# Tuning a minibinder against a bacterial NUDIX hydrolase

The target is a bacterial NUDIX hydrolase: MVVRRGHQVLIIQRAKGLQGGGYWAPPSGKVELGETQPDAVIREVAEETGLVVQPLRKVWECVSASGAFALHWWLTEYLRGALTPDPREVSAAAWMSAEEFAALAPIFDGDLEFFRDVFPRL

The starting design is a 78-residue minibinder: SNAKKKYDKYLKLIDQLKKELRKEFKLLKQYKKAKEAGDDKKAKKVQAKIKKVQAKIDGIQAKQLAMNFADIQAAKNQ

The site centers on a target loop running from G81 to R88, flanked by R80, V90 and S91. Beside it lie G50 and a target helix bearing D39, I42, A46 and E47. The binder's first helix spans both loop and helix, its second lies along target residues R80 to T84, and its third sits near target P87 and S91.

All structures and binding outcomes here are predictions, with no experimental measurements behind them. Each step applies its changes to the best design so far, called the incumbent.

## Step 1: Y10I, D15E and Q73N

Problem: Is the variant with Y10I, D15E and Q73N predicted to be a poorer binder than the starting design?

Solution: Yes, far poorer, so the start remains the incumbent. Binder Y10 hydrogen-bonds to the backbone of target P85 and rests on P87, D15 pairs with target R88, and Q73 lies against target P87 and S91. The variant cannot be placed reliably. Isoleucine lacks tyrosine's hydroxyl and ring, a plausible cost, but no change is tested alone.

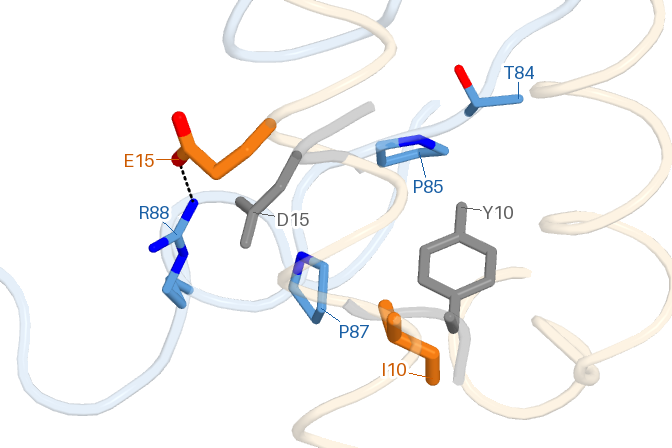
Y10I and D15E, with old side chains in gray, new ones in orange, and target T84, P85, P87 and R88 in blue. Dashes in these pictures mark polar contacts in a single prediction; a bond that most other predictions lack is treated as absent in the text.

## Step 2: L17V

Problem: Is L17V a predicted upgrade?

Solution: No, a downgrade, and it is dropped. In helix 1, L17 grazes target G50 and T84, whereas valine makes no lasting contact. Other contacts go too: binder L21 with target G50, Q64's hydrogen bond to target T84, and Q73 with target P87. Leucine may help seat the surrounding interface.

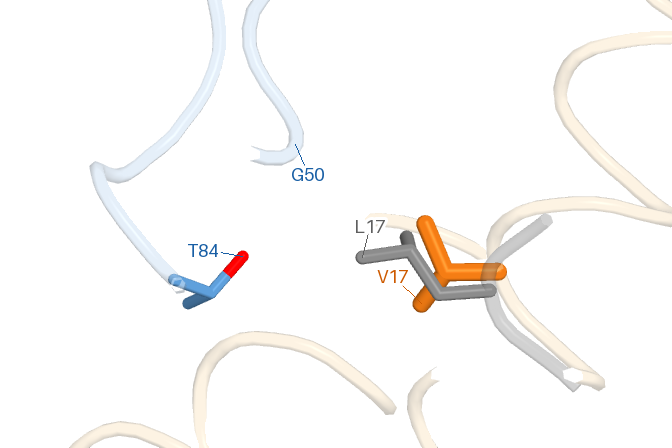
L17V beside target G50 and T84.

## Step 3: K29M, Q61A and L65Y

Problem: You need a binder at least as good as the incumbent. Is the variant with K29M, Q61A and L65Y expected to clear that bar?

Solution: No, it falls far short and is discarded. Binder K29 forms a salt bridge with target D39. In helix 2, Q61 hydrogen-bonds to target T84 and the backbone of G50 and A82, while L65 covers target A82 and T84. No dependable pose emerges for the variant. Methionine and alanine cannot supply those polar links, and tyrosine may crowd the loop, but their shares of the loss are unknown.

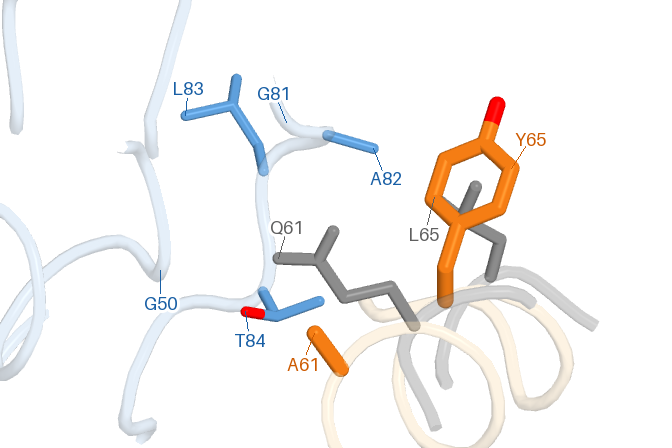
Q61A and L65Y near target G50 and G81 to T84.

## Step 4: Y7N, L17Y and Q73N

Problem: Is predicted binding gained or reduced with Y7N, L17Y and Q73N?

Solution: Reduced, so the incumbent stays. The new Y17 and N73 hydrogen-bond to the target backbone at A46 and S91 respectively, and binder R22 pairs with target E32, though it also nears the like-charged R43. Meanwhile, N7 gives up tyrosine's contact with target P87, and binder E24 loses its salt bridge to target R80. The gains apparently fail to cover the losses.

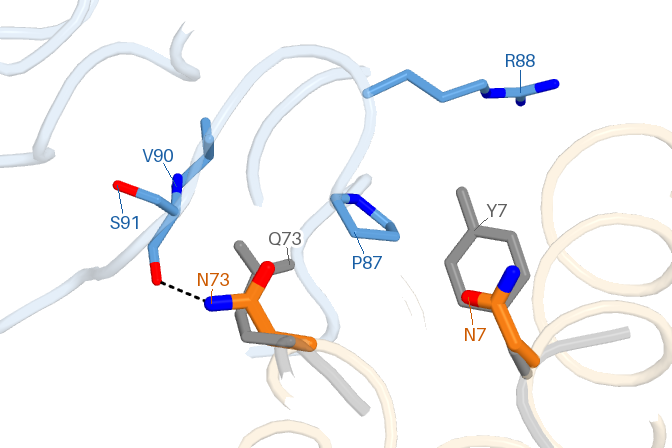
Q73N and Y7N with target P87, R88, V90 and S91.

## Step 5: K51D, F69Y and Q73I

Problem: Do K51D, F69Y and Q73I make a poorer predicted binder than the incumbent?

Solution: No, a better one, which becomes the incumbent. In helix 3, Y69 keeps a ring against target P85 and P87 and trades contact with S91 for a hydrogen bond to the backbone of target V90. I73 meets target P87 and S91 as glutamine does, with a nonpolar surface that may suit proline better. Binder position 51 has no lasting contact either way. The credit belongs to the set.

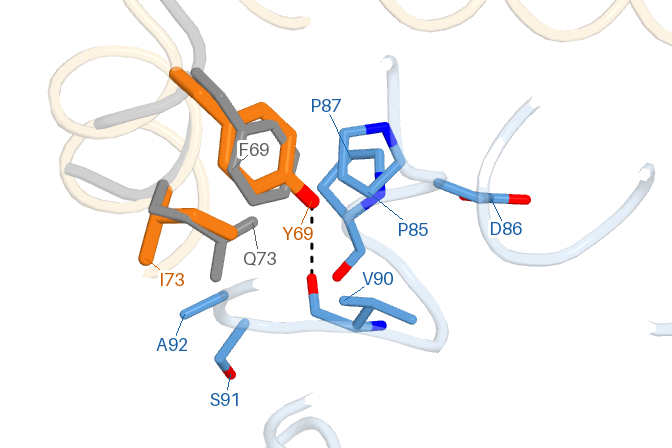
F69Y and Q73I among target P85, P87, V90 and S91.

## Step 6: F25I

Problem: Is F25I an upgrade in predicted binding?

Solution: Yes, an upgrade, and it is carried forward. In helix 1, phenylalanine lies against target D39 and I42, while isoleucine touches only I42. The smaller side chain may preserve the useful hydrophobic contact without pressing a ring against a charged aspartate.

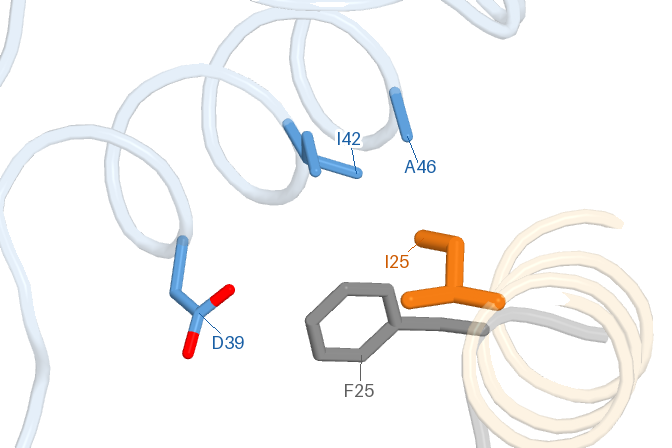
F25I facing target D39, I42 and A46.

## Step 7: K29R, Q54S and L65R

Problem: The incumbent sets the bar. Is the variant with K29R, Q54S and L65R predicted to clear it?

Solution: No, it falls short and is set aside. R29 keeps the salt bridge to target D39, S54 replaces packing against target R80 with a hydrogen bond, and R65 lies on target A82 and T84 while bonding to the backbone of L83. These contacts look favorable and do not explain the decline.

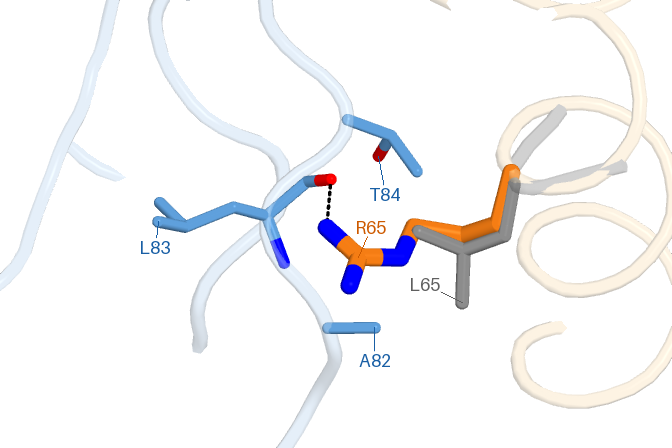
L65R alongside target A82, L83 and T84.

## Step 8: K6L, I14L and Q64M

Problem: Is modelled binding gained or reduced with K6L, I14L and Q64M?

Solution: Gained, giving a new incumbent. Binder position 6 stays clear of the target, L14 meets target D86 as isoleucine does, and M64 rests on target T84 without glutamine's hydrogen bond. Binder L11 and D15 let go of target R88, and K76 loses its hydrogen bond to target P87. The contacts offer no clear reason for the gain, though leucine and methionine both suit helices.

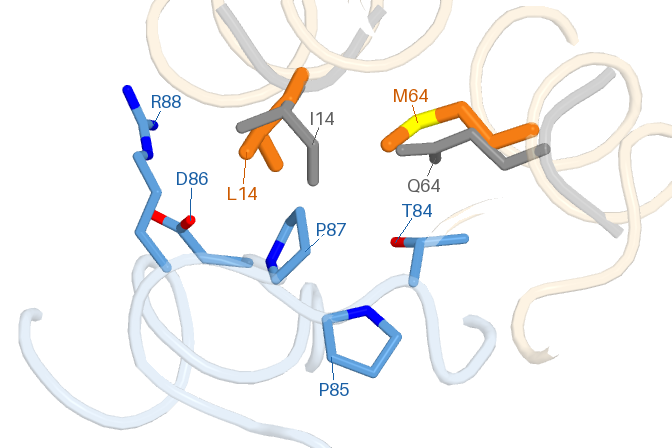
I14L and Q64M along target residues T84 to R88.

## Step 9: K76Q

Problem: Is the K76Q variant expected to bind more poorly than the incumbent?

Solution: No, about equally well, and K76 stays. Both side chains reach target P87 from the end of helix 3. Glutamine adds hydrogen bonds to the backbone of target P87 and R88, but these may do little more than replace bonds to water.

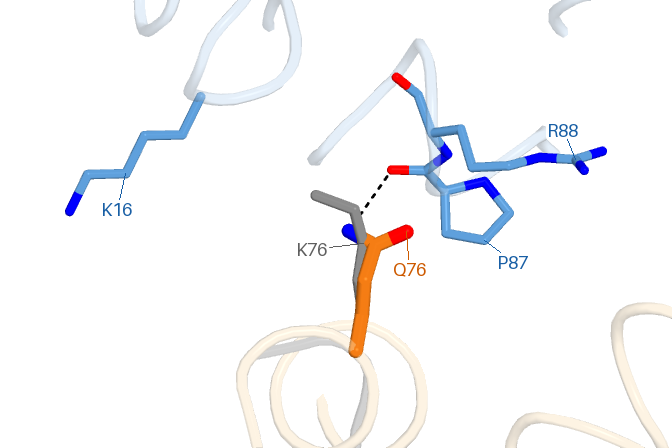
K76Q near target K16, P87 and R88.

## Step 10: K32R, K44A and A70E

Problem: Do K32R, K44A and A70E amount to a predicted upgrade?

Solution: No, more of a sidegrade, and they are not kept. None of the original residues holds a contact with the target, and afterward only R32 brushes the target's Q54. These positions seem too peripheral to matter much.

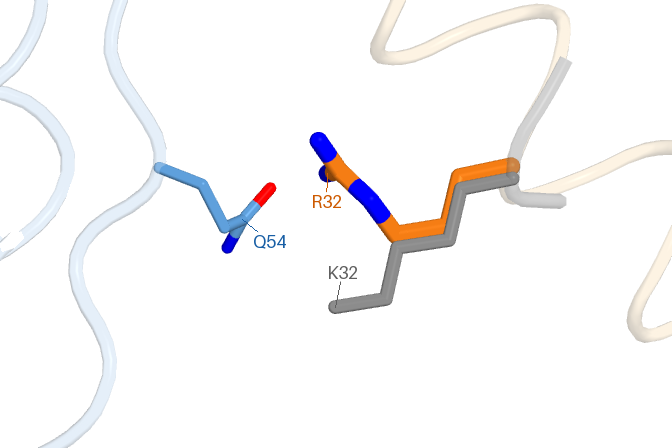
K32R with the target's Q54.

## Step 11: Y31H

Problem: You need predicted binding at least as good as the incumbent's. Does Y31H deliver it?

Solution: Yes, it roughly matches the incumbent without replacing it. Neither ring at this helix 1 position engages the target, which fits the level result.

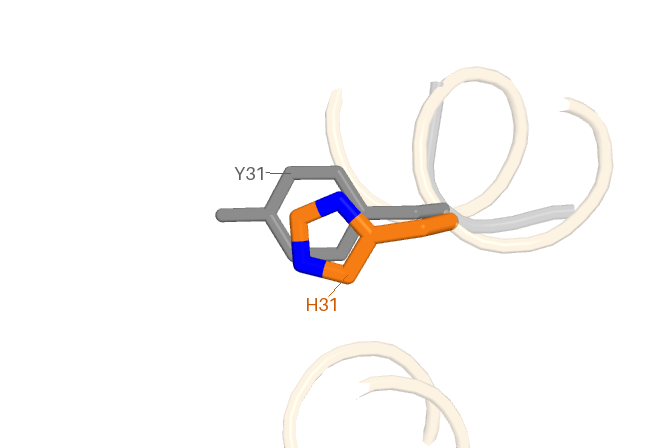
Y31H, with no target residue close enough to be drawn.

## Step 12: K18E, L21V and K76E

Problem: Is computed binding gained or reduced with K18E, L21V and K76E?

Solution: Greatly reduced, and the incumbent holds. Binder K18 lies along target E47 and pairs with D86, L21 fits against target A46 and G50, and K76 touches target P87. The variant's placement is too uncertain to read contacts from. Glutamate at 18 would probably be repelled by the target's acids, and valine may lack leucine's reach, but these effects are not separated.

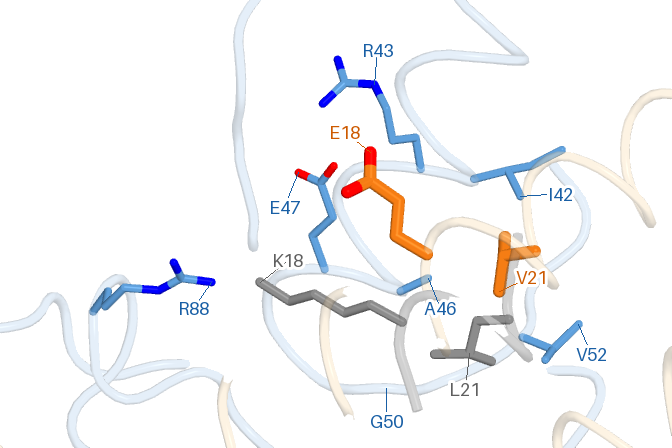
K18E and L21V with target residues including A46, E47, G50 and R88.

## Step 13: D8N

Problem: Is the D8N variant a poorer predicted binder than the incumbent?

Solution: No, an equivalent one, so D8 remains. Neither residue makes a stable target contact from this spot in helix 1, and removing the charge appears to matter little.

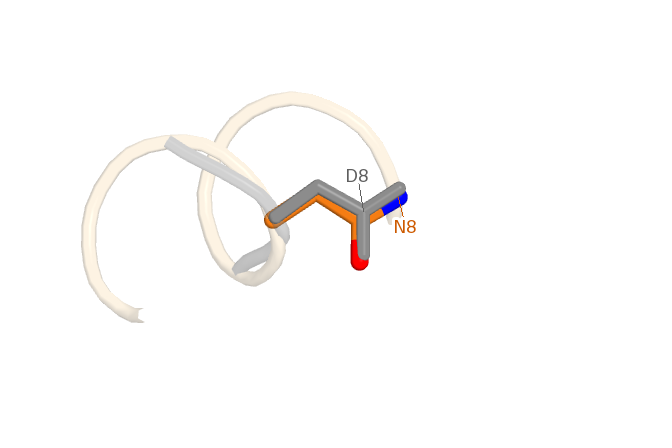
D8N, with no target residue within drawing range.

## Step 14: L17N, M64S and Y69I

Problem: Is the combination of L17N, M64S and Y69I a predicted upgrade?

Solution: No, a large downgrade, and it is rejected. In the incumbent, L17 skims target G50 and T84, M64 leans on target T84, and Y69 covers target P85 and P87 while bonding to the backbone of V90. The variant has no trustworthy pose. Trimming nonpolar surface from every helix at once may leave too little to hold the loop.

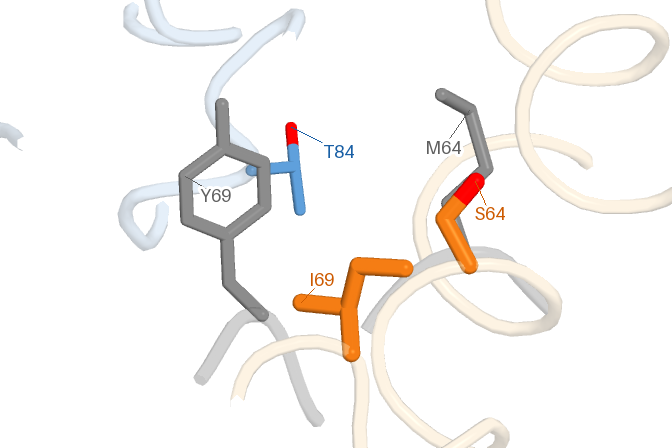
Y69I and M64S near target T84, with the old binder laid onto the new pose.

## Step 15: L14F, D58E and L65F

Problem: With the incumbent as the bar, is the variant with L14F, D58E and L65F expected to clear it?

Solution: No, it falls far short and is dropped. F14 touches target P85 as well as D86, but binder K18 loses its salt bridge to that aspartate. In helix 2, E58 loses the bridge to target R80 despite keeping the charge, and F65 only grazes target A82 to T84, where leucine sits closely. Renewed contacts with target R88 do not compensate. The larger side chains may disturb the spacing that the lost bridges need.

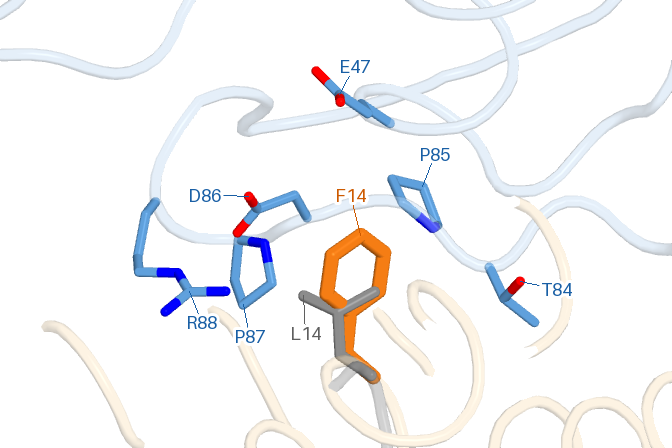
L14F amid target E47 and T84 to R88.

## Step 16: L14I, Y31H and Y69F

Problem: Is predicted binding gained or reduced with L14I, Y31H and Y69F?

Solution: Neither; it is about unchanged, and the incumbent stays. I14 still meets target D86, and H31 stays off the target. F69 loses the hydrogen bond to target V90 but lies against P85, P87, V90 and S91. Binder L11 and D15 regain target R88. Positions 14 and 69 revert to their starting residues here, which cautions against crediting the earlier gains to L14 or Y69 alone.

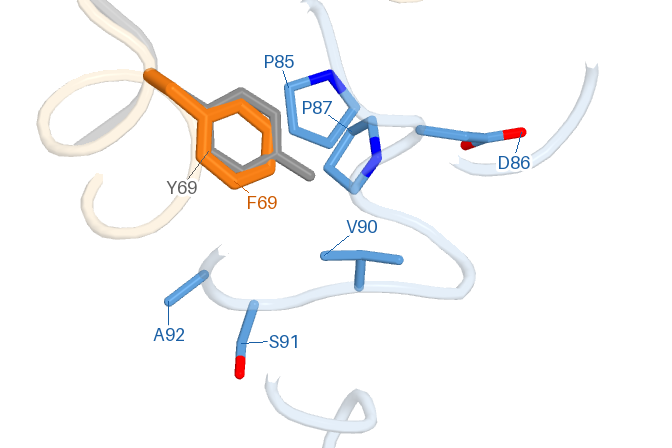
Y69F among target P85, P87, V90 and S91.

## Step 17: L21F, M64L and K76M

Problem: Is the variant with L21F, M64L and K76M modelled as a poorer binder than the incumbent?

Solution: Yes, much poorer, and it is discarded. Each position keeps its target partners: A46 and G50 for F21, T84 for L64, and P87 for M76. Binder Q61 stops packing against target A82, while salt bridges form to target R88 and E32. This hardly explains so large a drop, although phenylalanine may be too bulky for the close approach at target G50.

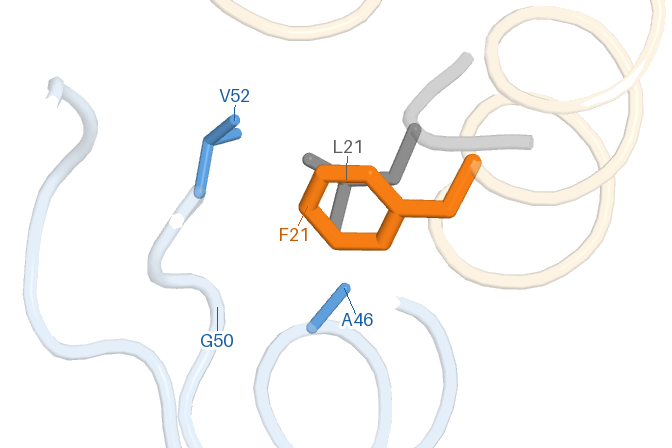
L21F opposite target A46, G50 and V52.

## Step 18: L11F, K29R and D58N

Problem: Are L11F, K29R and D58N together a predicted upgrade?

Solution: No, a steep downgrade, and none is kept. Binder position 11 shifts from target P87 to R88, R29 preserves the pairing with target D39, and neutral N58 loses the salt bridge to target R80. That bridge is again a suspect, though L11F and K29R may contribute.

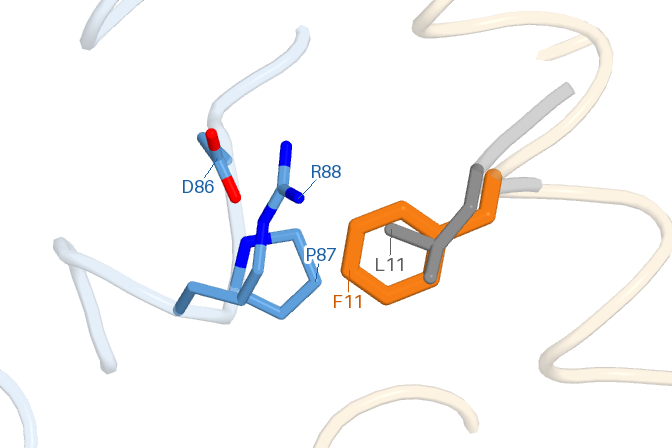
L11F beside target D86, P87 and R88.

## Step 19: Y7R, K29Y and D58T

Problem: You need a binder that at least equals the incumbent. Is the variant with Y7R, K29Y and D58T predicted to qualify?

Solution: No, it misses by a wide margin, and the incumbent stands. Binder Y7's contact with target P87 disappears, as do the salt bridges from K29 to target D39 and from D58 to target R80. None of the replacements finds a lasting partner, so the combined loss is the likely cause.

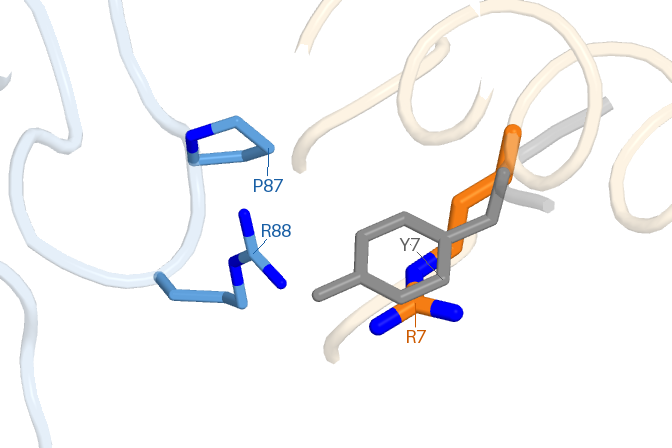
Y7R near target P87 and R88.

## The resulting design

The best design is the one from step 8, carrying K6L, I14L, F25I, K51D, Q64M, F69Y and Q73I. It is predicted to bind far better than the start, and its interface is modelled with confidence.

Its sequence is: SNAKKLYDKYLKLLDQLKKELRKEIKLLKQYKKAKEAGDDKKAKKVQAKIDKVQAKIDGIQAKMLAMNYADIIAAKNQ

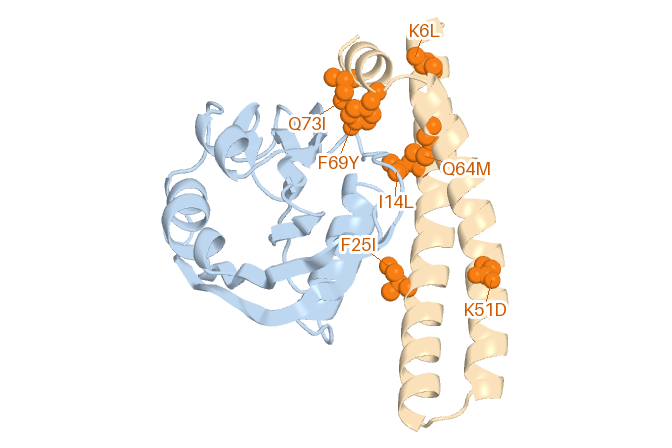
The whole final complex, with the target in pale blue, the binder in pale orange, and side chains that differ from the start as orange spheres.

## What this target wants from a binder

The predictions favor aromatic and nonpolar cover around target P87, supplied by binder Y7, Y10, L11, Y69, I72 and I73. Along the rest of the loop, they favor leucine or isoleucine at binder position 14, with M64 and L65 over target T84. Binder Y10 and Q61 add hydrogen bonds to the target backbone, while either tyrosine or phenylalanine appears workable at 69.

Toward the target helix and G50, the predictions favor medium-sized aliphatic side chains: binder L17, L21 and I25. The preferences for leucine over valine at 17 and isoleucine over phenylalanine at 25 are the clearest, because each is tested alone.

The favored designs also match charges, setting binder K18 against target D86, K29 against target D39, and E24 and D58 against target R80. The salt bridge to target R88 appears dispensable, and binder positions 8, 31, 32, 44 and 70 tolerate the changes tried.

The predictions argue against replacing binder D58, reversing the charge at 18, stripping the polar groups from Y10 or Q61, and putting aromatic rings at 11, 14, 21 or 65, although each of these warnings rests on changes made in groups. They give little reason to chase extra hydrogen bonds at the expense of the packing and charge pairs already in place.